Changing a minibinder against a GNAT family acetyltransferase

The target is a GNAT family acetyltransferase from Erysipelotrichaceae, or possibly one domain of it.

Target sequence: MKVMDWLFRREVLTDQEIDLIKVMEVKKEAGRNDVPSVVFEIREHGKHAAVGRCDLRMGMNEELYYAGQIGYTVYPMYRGHHYALKACRLLFQLAKQKYGMNSLIITCNPDNLPSRRTLEALGGELKAIVDVPKEHYLYQYGDVQKCIFEYHL

Starting binder: MISASEVVREILRELRENGDHAKAARRFLESGLSYFHIFDFMTYAYRRGDEELIELAEEAFERARRR

A model of the two together, with the target as the first chain:
């Protein structure tokens, strides 16, 4: 096994409390409303068990305005440990330092208080609370409104 | 080619009306959705705490990862 192959196969971001393990890189494909993206598994630092997932969506389109450029899910048994907050901070560094992004939008439902608190703690500017169009896929999940938070990186 | 909203509507209708999770899983996996549609479905599934939705989301995510 070449050392360089090992290094390129293991992309890990860490703040010494959590590790983000890259599990997928998505390229833009013709015929789909995609943007380039990277997806990570969230783990406690130095542990193997996943506590959640997050992604960074490196672009914008009409669907992503409502869905946001960062997604995160912390598995139920691991909630309440600020894992989403820590993951987002690492993704902000990645977005700025590797991908040259200067701003991004993250969204949450207005009644999702844990997510809303996370987005406020990250220092986001609440730009609007908007209705989700009925033709948007998120509307099918009962997401009828979104808080639009903007971040300057 | 059908929209992500149409795919999701069909999946949720199938679950609501018939409870045919196998058919819903096949529809979702065969629709060619972008990964962020799959990620957001996964987030919805975990928000619901619905075991069958979670299993569908995890299978779809793994299939997308292998592409």
């Amino acid at each position: 096994m070449k050392v360089m192959d090992w290094l390129f196969r293991r992309e890990v971001l860490t703040d010494q409390e959590i590790d983000l393990i890259k599990v997928m890189e998505v390229k833009k494909e013709a015929g789909r409303n995609d943007v380039p993206s990277v997806v990570f598994e969230i783990r406690e630092h130095g542990k193997h068990a996943a506590v959640g997932r997050c992604d960074l969506r490196m672009g914008m389109n009409e669907e992503l305005y409502y869905a946001g450029q960062i997604g995160y899910t912390v598995y139920p048994m691991y909630r309440g440990h600020h894992y989403a907050l820590k993951a987002c901070r690492l993704l902000f560094q990645l977005a700025k330092q590797k991908y040259g992004m200067n701003s991004l939008i993250i969204t949450c439902n207005p009644d999702n208080l844990p997510s809303r608190r996370t987005l406020e703690a990250l220092g986001g500017e609440l730009k609007a609370i908007v209705d989700v169009p009925k033709e948007h896929y998120l509307y099918q999940y009962g997401d009828v409104q979104k808080c639009i938070f903007e971040y300057h990186l | 080619m059908i929209s992500a909203s149409e795919v999701v509507r069909e999946i949720l209708r199938e679950l609501r009306e018939n409870g045919d999770h196998a058919k819903a899983a096949r529809r979702f996996l065969e629709s060619g959705l972008s990964y962020f549609h799959i990620f957001d479905f996964m987030t919805y599934a975990y928000r619901r705490g619905d075991e069958e939705l979670i299993e569908l989301a995890e299978e779809a995510f793994e299939r997308a990862r292998r592409r």

All structures and binding changes here are computed predictions, not lab measurements.

The first mutant, F36D with Y46E and F61M, appears in the prediction to impair binding severely. In the binder's third helix, Phe36 lies against the target's Arg57, Leu64 and Tyr137, while aspartate keeps only Arg57. Glu46 scarcely reaches the target's Thr73 and Tyr75, and Met61, in the fourth helix, leaves the patch around its Val39. Losing so much aromatic surface together is the likely cost.

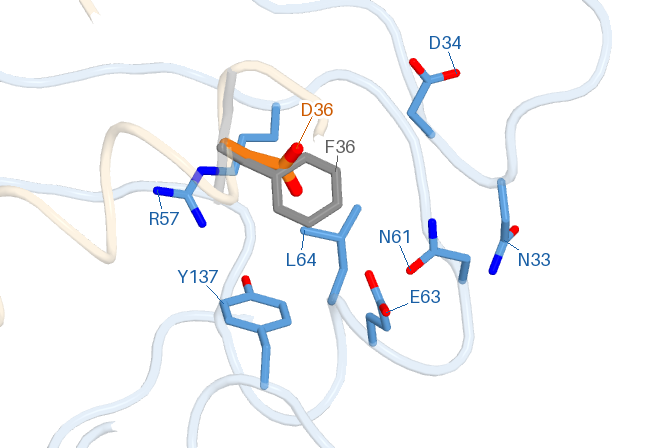
F36D beside target Arg57, Leu64 and Tyr137, with the old side chain gray, the new one orange and target residues blue. In every panel, a dashed line is a polar contact in that particular model; the text counts only contacts that most of the models share.

For the F36L, D40H, R47A mutant, predicted affinity holds steady. Leucine keeps the phenylalanine's contacts and adds the target's Ala67. The binder gives up salt bridges from Asp40 to target Arg57 and from Arg47 to target Asp143, but His40 settles against target Leu138 and Tyr141, which may compensate.

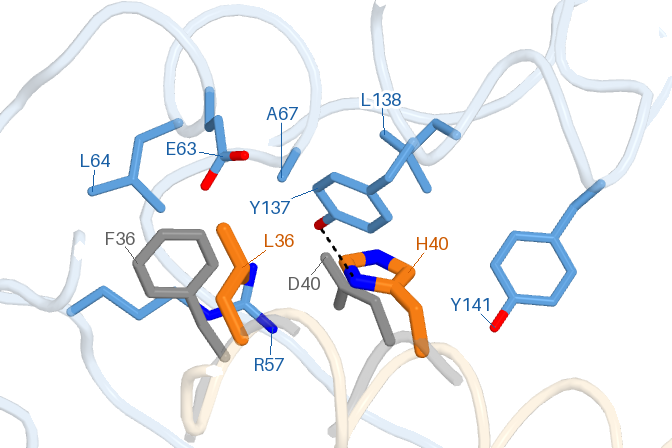
F36L and D40H near target Arg57, Ala67, Leu138 and Tyr141.

With Y35H, T43A and A64L, computed affinity matches the current lead, still the starting design. His35 trades packing on the target's Met24 for hydrogen bonds to its Asp34 and Ser37. Ala43 cannot hydrogen bond to target Thr73 as threonine does, while the binder's new Leu64 reaches Met24.

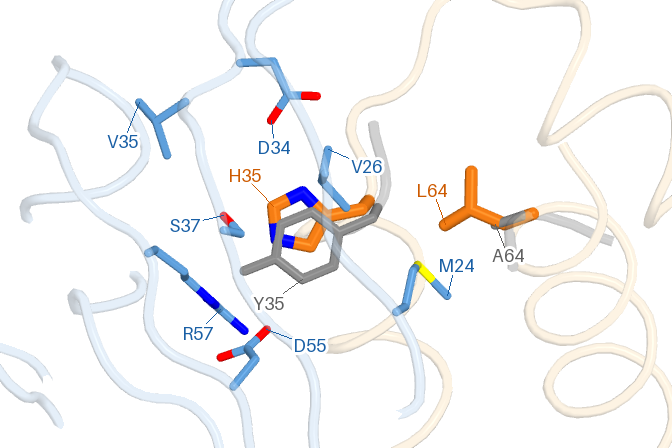
Y35H and A64L with target Met24, Val26, Asp34 and Ser37.

Under F39Y and F61Y, the interaction is expected to be essentially unaffected. Tyr39 stays on the target's strands, losing Val39 and Tyr72 but hydrogen bonding to the backbone of Arg53 and Cys54. Tyr61 keeps most of its predecessor's packing, so both sites seem to have room for a hydroxyl.

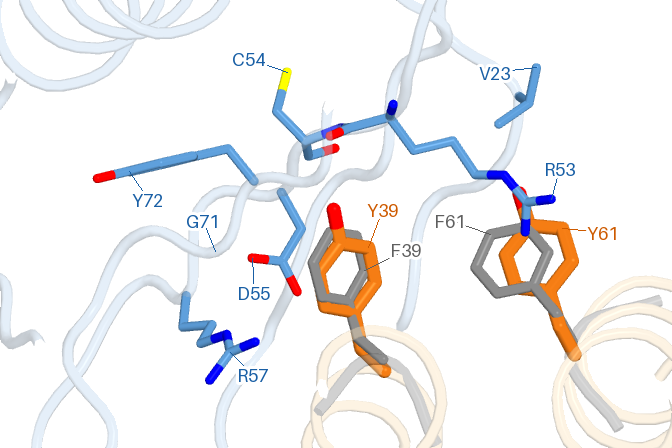
F39Y and F61Y near target Val23, Arg53, Cys54 and Asp55.

Testing I2K with V8I gives a predicted gain in binding over the current lead. Near the binder's N terminus, Lys2 makes a backbone hydrogen bond with target Arg32, where isoleucine has no stable contact. In the first helix, Ile8 adds target Tyr137 to the Gln140 and Tyr141 that valine touches, plausibly filling the space better. Either change could be responsible, and both are carried forward.

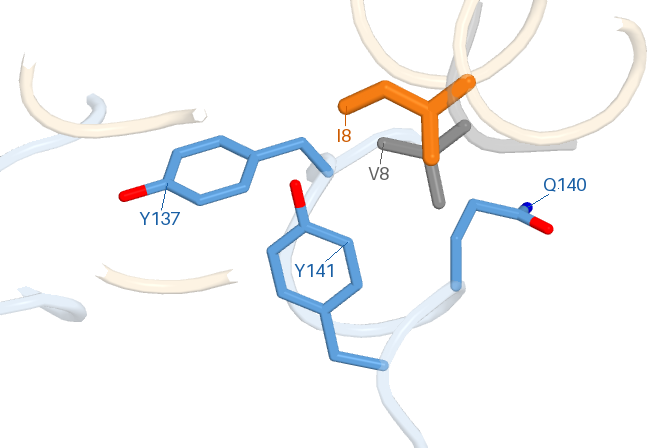
V8I against target Tyr137, Gln140 and Tyr141.

S5R with L33A is probably a weaker binder, going by the prediction. The binder's Ser5 hydrogen bonds to target Gln140, whereas the much longer arginine goes to the Lys134 backbone and Glu135. Loop position 33 only grazes the target either way, which makes the lost serine bond the likelier cause.

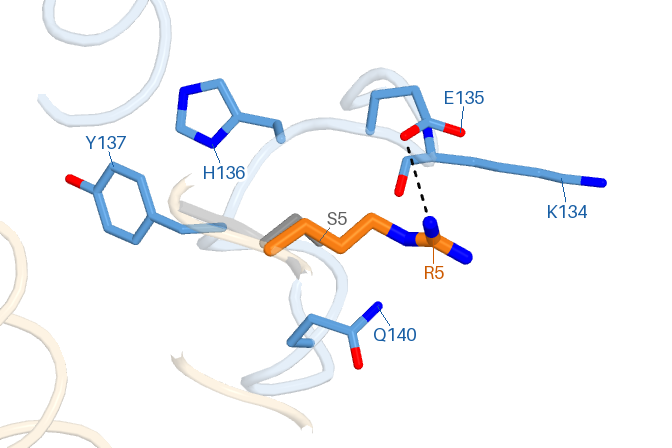
S5R among target Lys134, Glu135 and Gln140.

F28M, T43I and A64L together appear to improve modelled binding. Ile43 exchanges the hydrogen bond to target Thr73 for nonpolar contact with Gly71 and Tyr72, and the binder's Leu64 again covers target Met24. Met28, in the second helix, makes no lasting contact. Since A64L brings no net gain alongside Y35H and T43A, Ile43 is a tempting explanation, but it is not isolated. All three changes join the current lead.

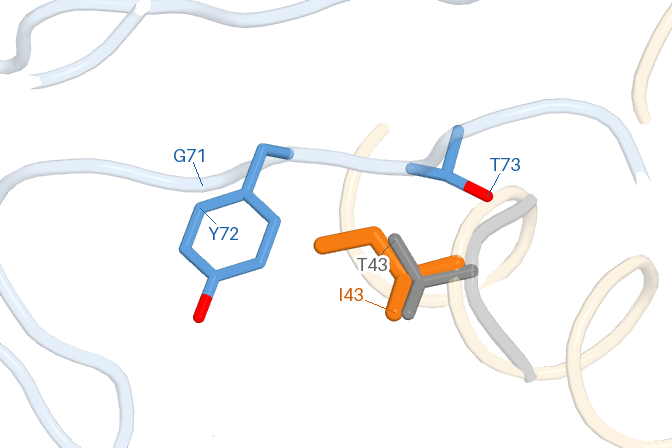
T43I beside target Gly71, Tyr72 and Thr73.

For F41M with E58Q, computed affinity stays level. Methionine takes over from the binder's Phe41 against target Tyr141. Gln58 drops the fourth helix's salt bridge to target Arg53, suggesting that this pair is dispensable.

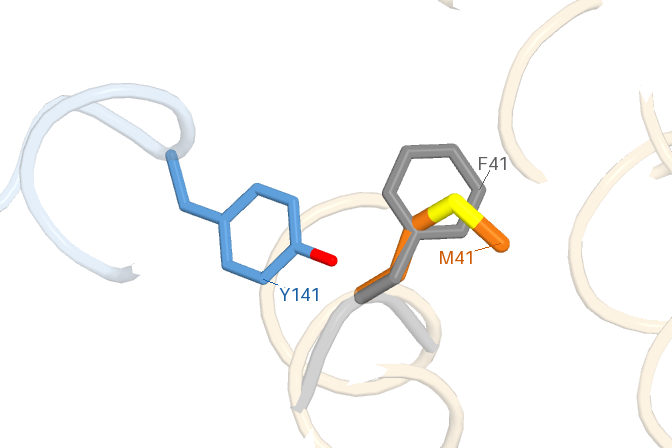
F41M next to target Tyr141.

Pairing F41M with R67W also leaves predicted affinity on a par with the current lead. Met41 again rests on target Tyr141. Replacing the binder's terminal Arg67 removes a positive charge near target Arg32, but the tryptophan finds no steady partner and no benefit shows.

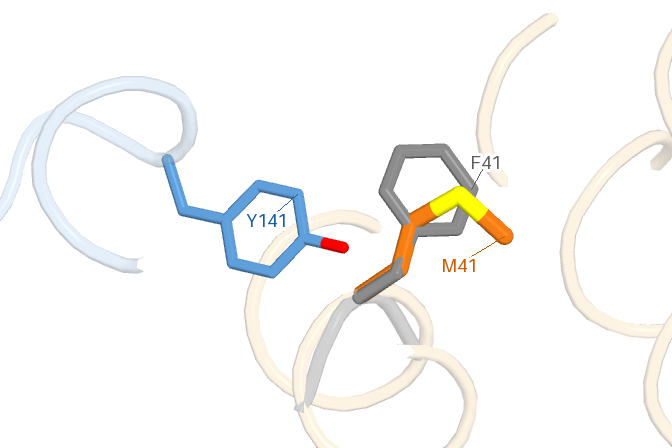
F41M with target Tyr141.

Under Y35E, F36S and M42S, binding is expected to be about unchanged. Glu35 hydrogen bonds to target Ser37 but sits near the like charge of Asp55. Ser36 retains only target Arg57, and Ser42 loses methionine's contact with Arg53. A few hydrogen bonds appear elsewhere, but the contacts do not really explain this tolerance.

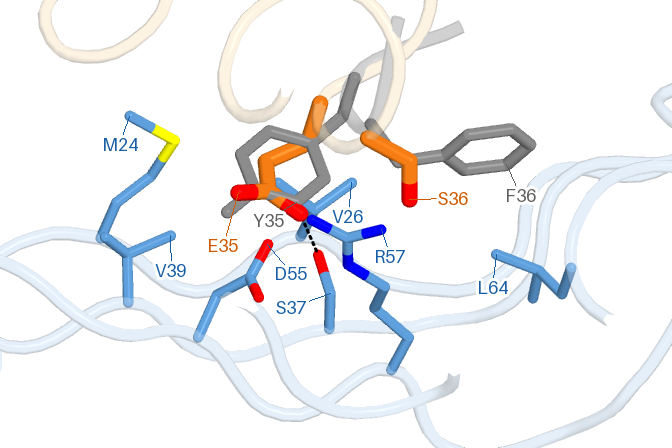
Y35E and F36S near target Ser37, Asp55 and Arg57.

For F36W with F61L, the predicted result is parity with the current lead. Tryptophan covers much the same target surface as the binder's Phe36 and adds a hydrogen bond to Glu63. Leu61 withdraws from target Met24 and Val39, so one change may offset the other, or neither may matter much.

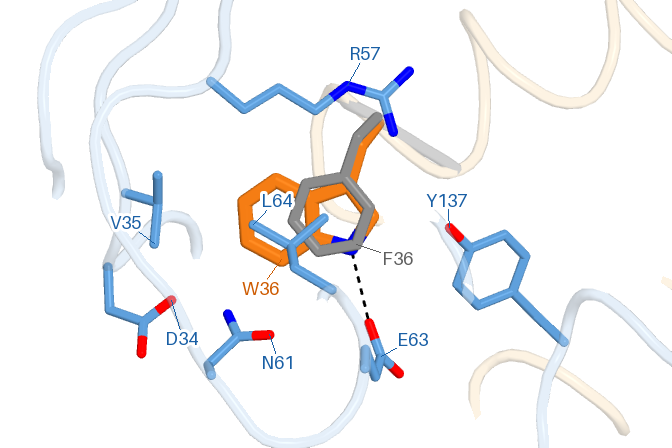
F36W among target Arg57, Glu63, Leu64 and Tyr137.

Y35H, F41H and M42I are probably neutral as a set, according to the prediction. His35 loses tyrosine's hydrogen bond to target Asp55 and much of its packing, but its side chain bonds to Asp34. His41 stays on target Tyr141 and adds a hydrogen bond, while Ile42 preserves the contact with Arg53.

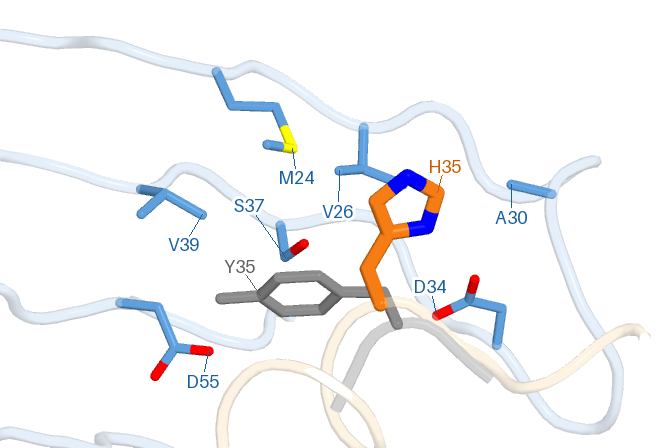
Y35H near target Val26, Asp34 and Asp55.

F39I, D40Q and F61M appear to impair modelled binding. The binder's Phe39 spreads over target Val39, Arg53, Cys54, Asp55 and Gly71, and the shorter, branched isoleucine loses nearly all of this. Gln40 turns the salt bridge with target Arg57 into a hydrogen bond, and Met61 hardly touches anything. As other mutants tolerate changes at 40 and 61, I suspect the missing ring at 39.

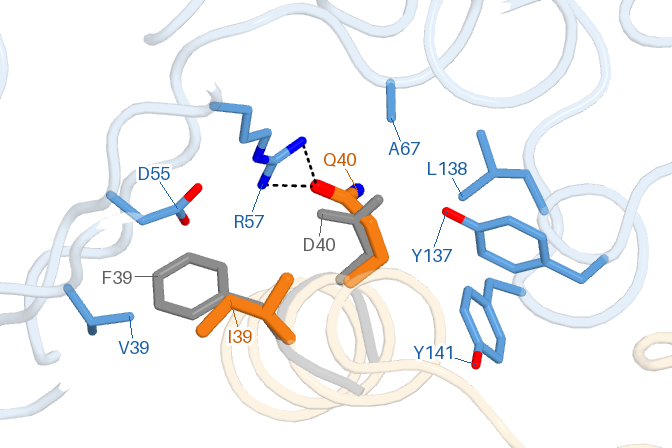
D40Q and F39I with target Val39, Asp55, Arg57 and Tyr137.

For Y35F with R65K, predicted affinity holds. Phe35 lacks the hydroxyl that bonds to target Asp55, but stays on Val26 and Val39 and picks up Met24. Lys65, near the binder's C terminus, also leans on Met24. The hydroxyl seems optional.

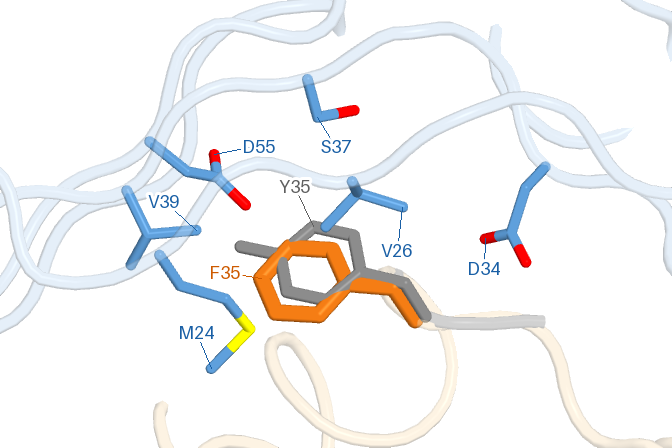
Y35F against target Met24, Val26, Val39 and Asp55.

With I8V, F39H and M42I, computed affinity falls below the current lead. Going back to Val8 loses target Tyr137. His39 hydrogen bonds to target Asp55 but leaves Val39 and Gly71, and Ile42 only brushes Arg53. M42I is tolerated in another mutant, so thinner packing at 8 or 39 is the more plausible cause.

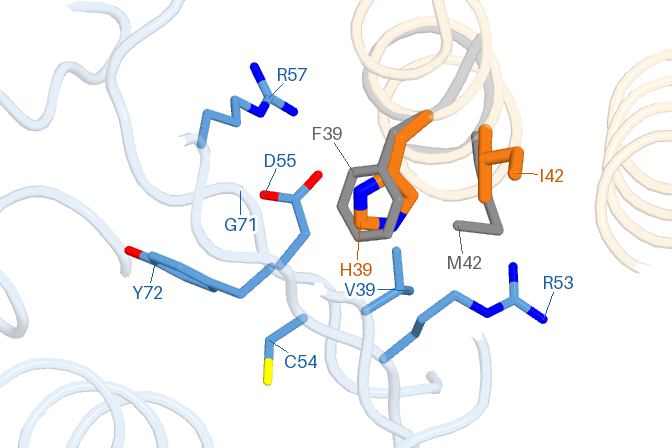
F39H and M42I near target Val39, Arg53, Asp55 and Gly71.

Under F41L and F61W, the modelled interaction is largely unaffected. Leucine replaces phenylalanine on target Tyr141, and Trp61 keeps target Met24 and Val39 while losing Arg53. Neither site seems particular about shape.

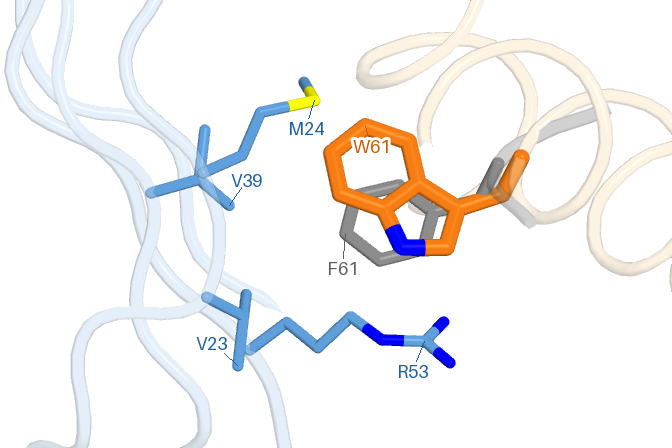
F61W beside target Met24, Val39 and Arg53.

Testing F36Y with F61G returns a predicted tie with the current lead. Tyr36 adds hydrogen bonds to target Asn61, Glu63 and the Asn33 backbone, while Gly61 abandons the target altogether. The new bonds may pay for that, or the binder's Phe61 may contribute less than its contacts suggest.

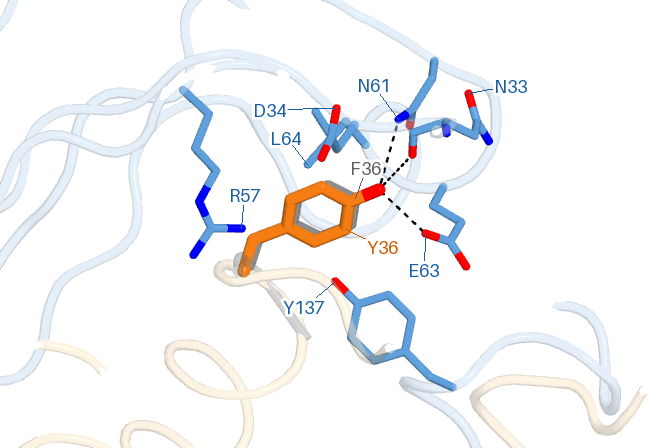
F36Y with target Asn33, Asn61 and Glu63.

R9V with Y35F is probably a neutral pair in predicted binding. In the first helix, valine touches target Gln140 as arginine does, so the charge looks unnecessary. Phe35 again swaps the hydrogen bond with target Asp55 for contact with Met24.

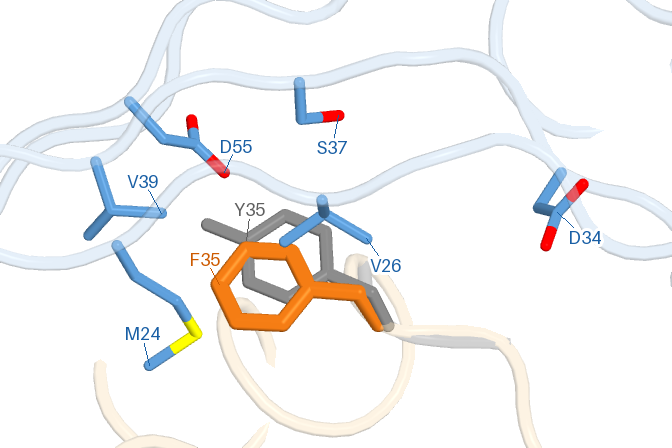
Y35F near target Met24, Val26 and Asp55.

I8F, F36R and F39Y appear to impair predicted binding heavily. Phe8 loses target Tyr137, and the neighbouring Ser5 loses its hydrogen bond to target Gln140. Arg36 brings a positive charge against target Arg57 and gives up Asn33 and Glu63, while Tyr39 slips off target Val39 and Arg53. F39Y is tolerated earlier, so bulk at 8 or charge at 36 is the likelier problem.

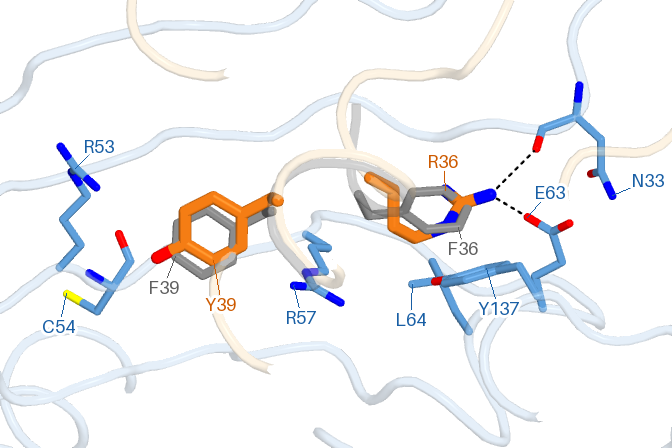
F36R and F39Y near target Arg53, Cys54, Arg57 and Glu63.

The best design overall carries I2K, V8I, F28M, T43I and A64L. It is predicted to bind far better than the start, with a confidently modelled interface.

Final binder: MKSASEVIREILRELRENGDHAKAARRMLESGLSYFHIFDFMIYAYRRGDEELIELAEEAFERLRRR

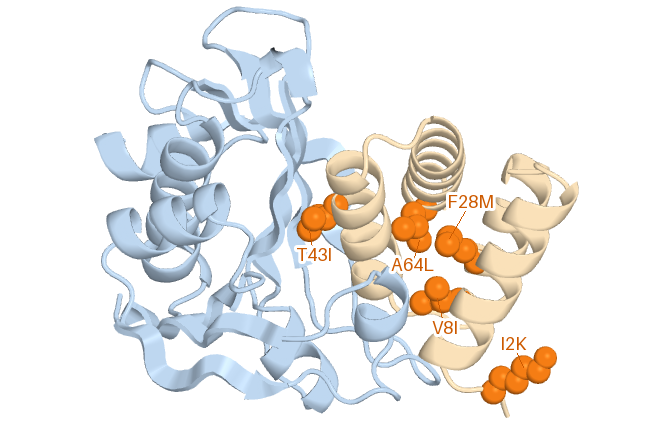
The final complex, with the target pale blue, the binder pale orange and side chains that differ from the start as orange spheres.

For this target, the predictions favor a third helix that lays a large ring at binder position 39 on the strands around target Asp55 and Gly71, with isoleucine at 43 beside it. Asp40 pairs with target Arg57 and Tyr137, though histidine is tolerated there. The first helix does best with Ser5 bonding to target Gln140 and Ile8 fitted against Tyr137 and Tyr141, and the fourth helix adds Leu64 on target Met24. Position 36 accepts uncharged side chains of many sizes, 35, 41 and 42 are permissive, and the salt bridges from 47 and 58 look optional.

The things to avoid are a charge of either sign at 36, isoleucine or histidine at 39, arginine at 5, and valine or phenylalanine at 8. Position 61 takes anything from glycine to tryptophan, although both mutants with methionine there fare worse, as does the one with glutamate at 46. Every mutant combines changes, so each of these preferences is an inference.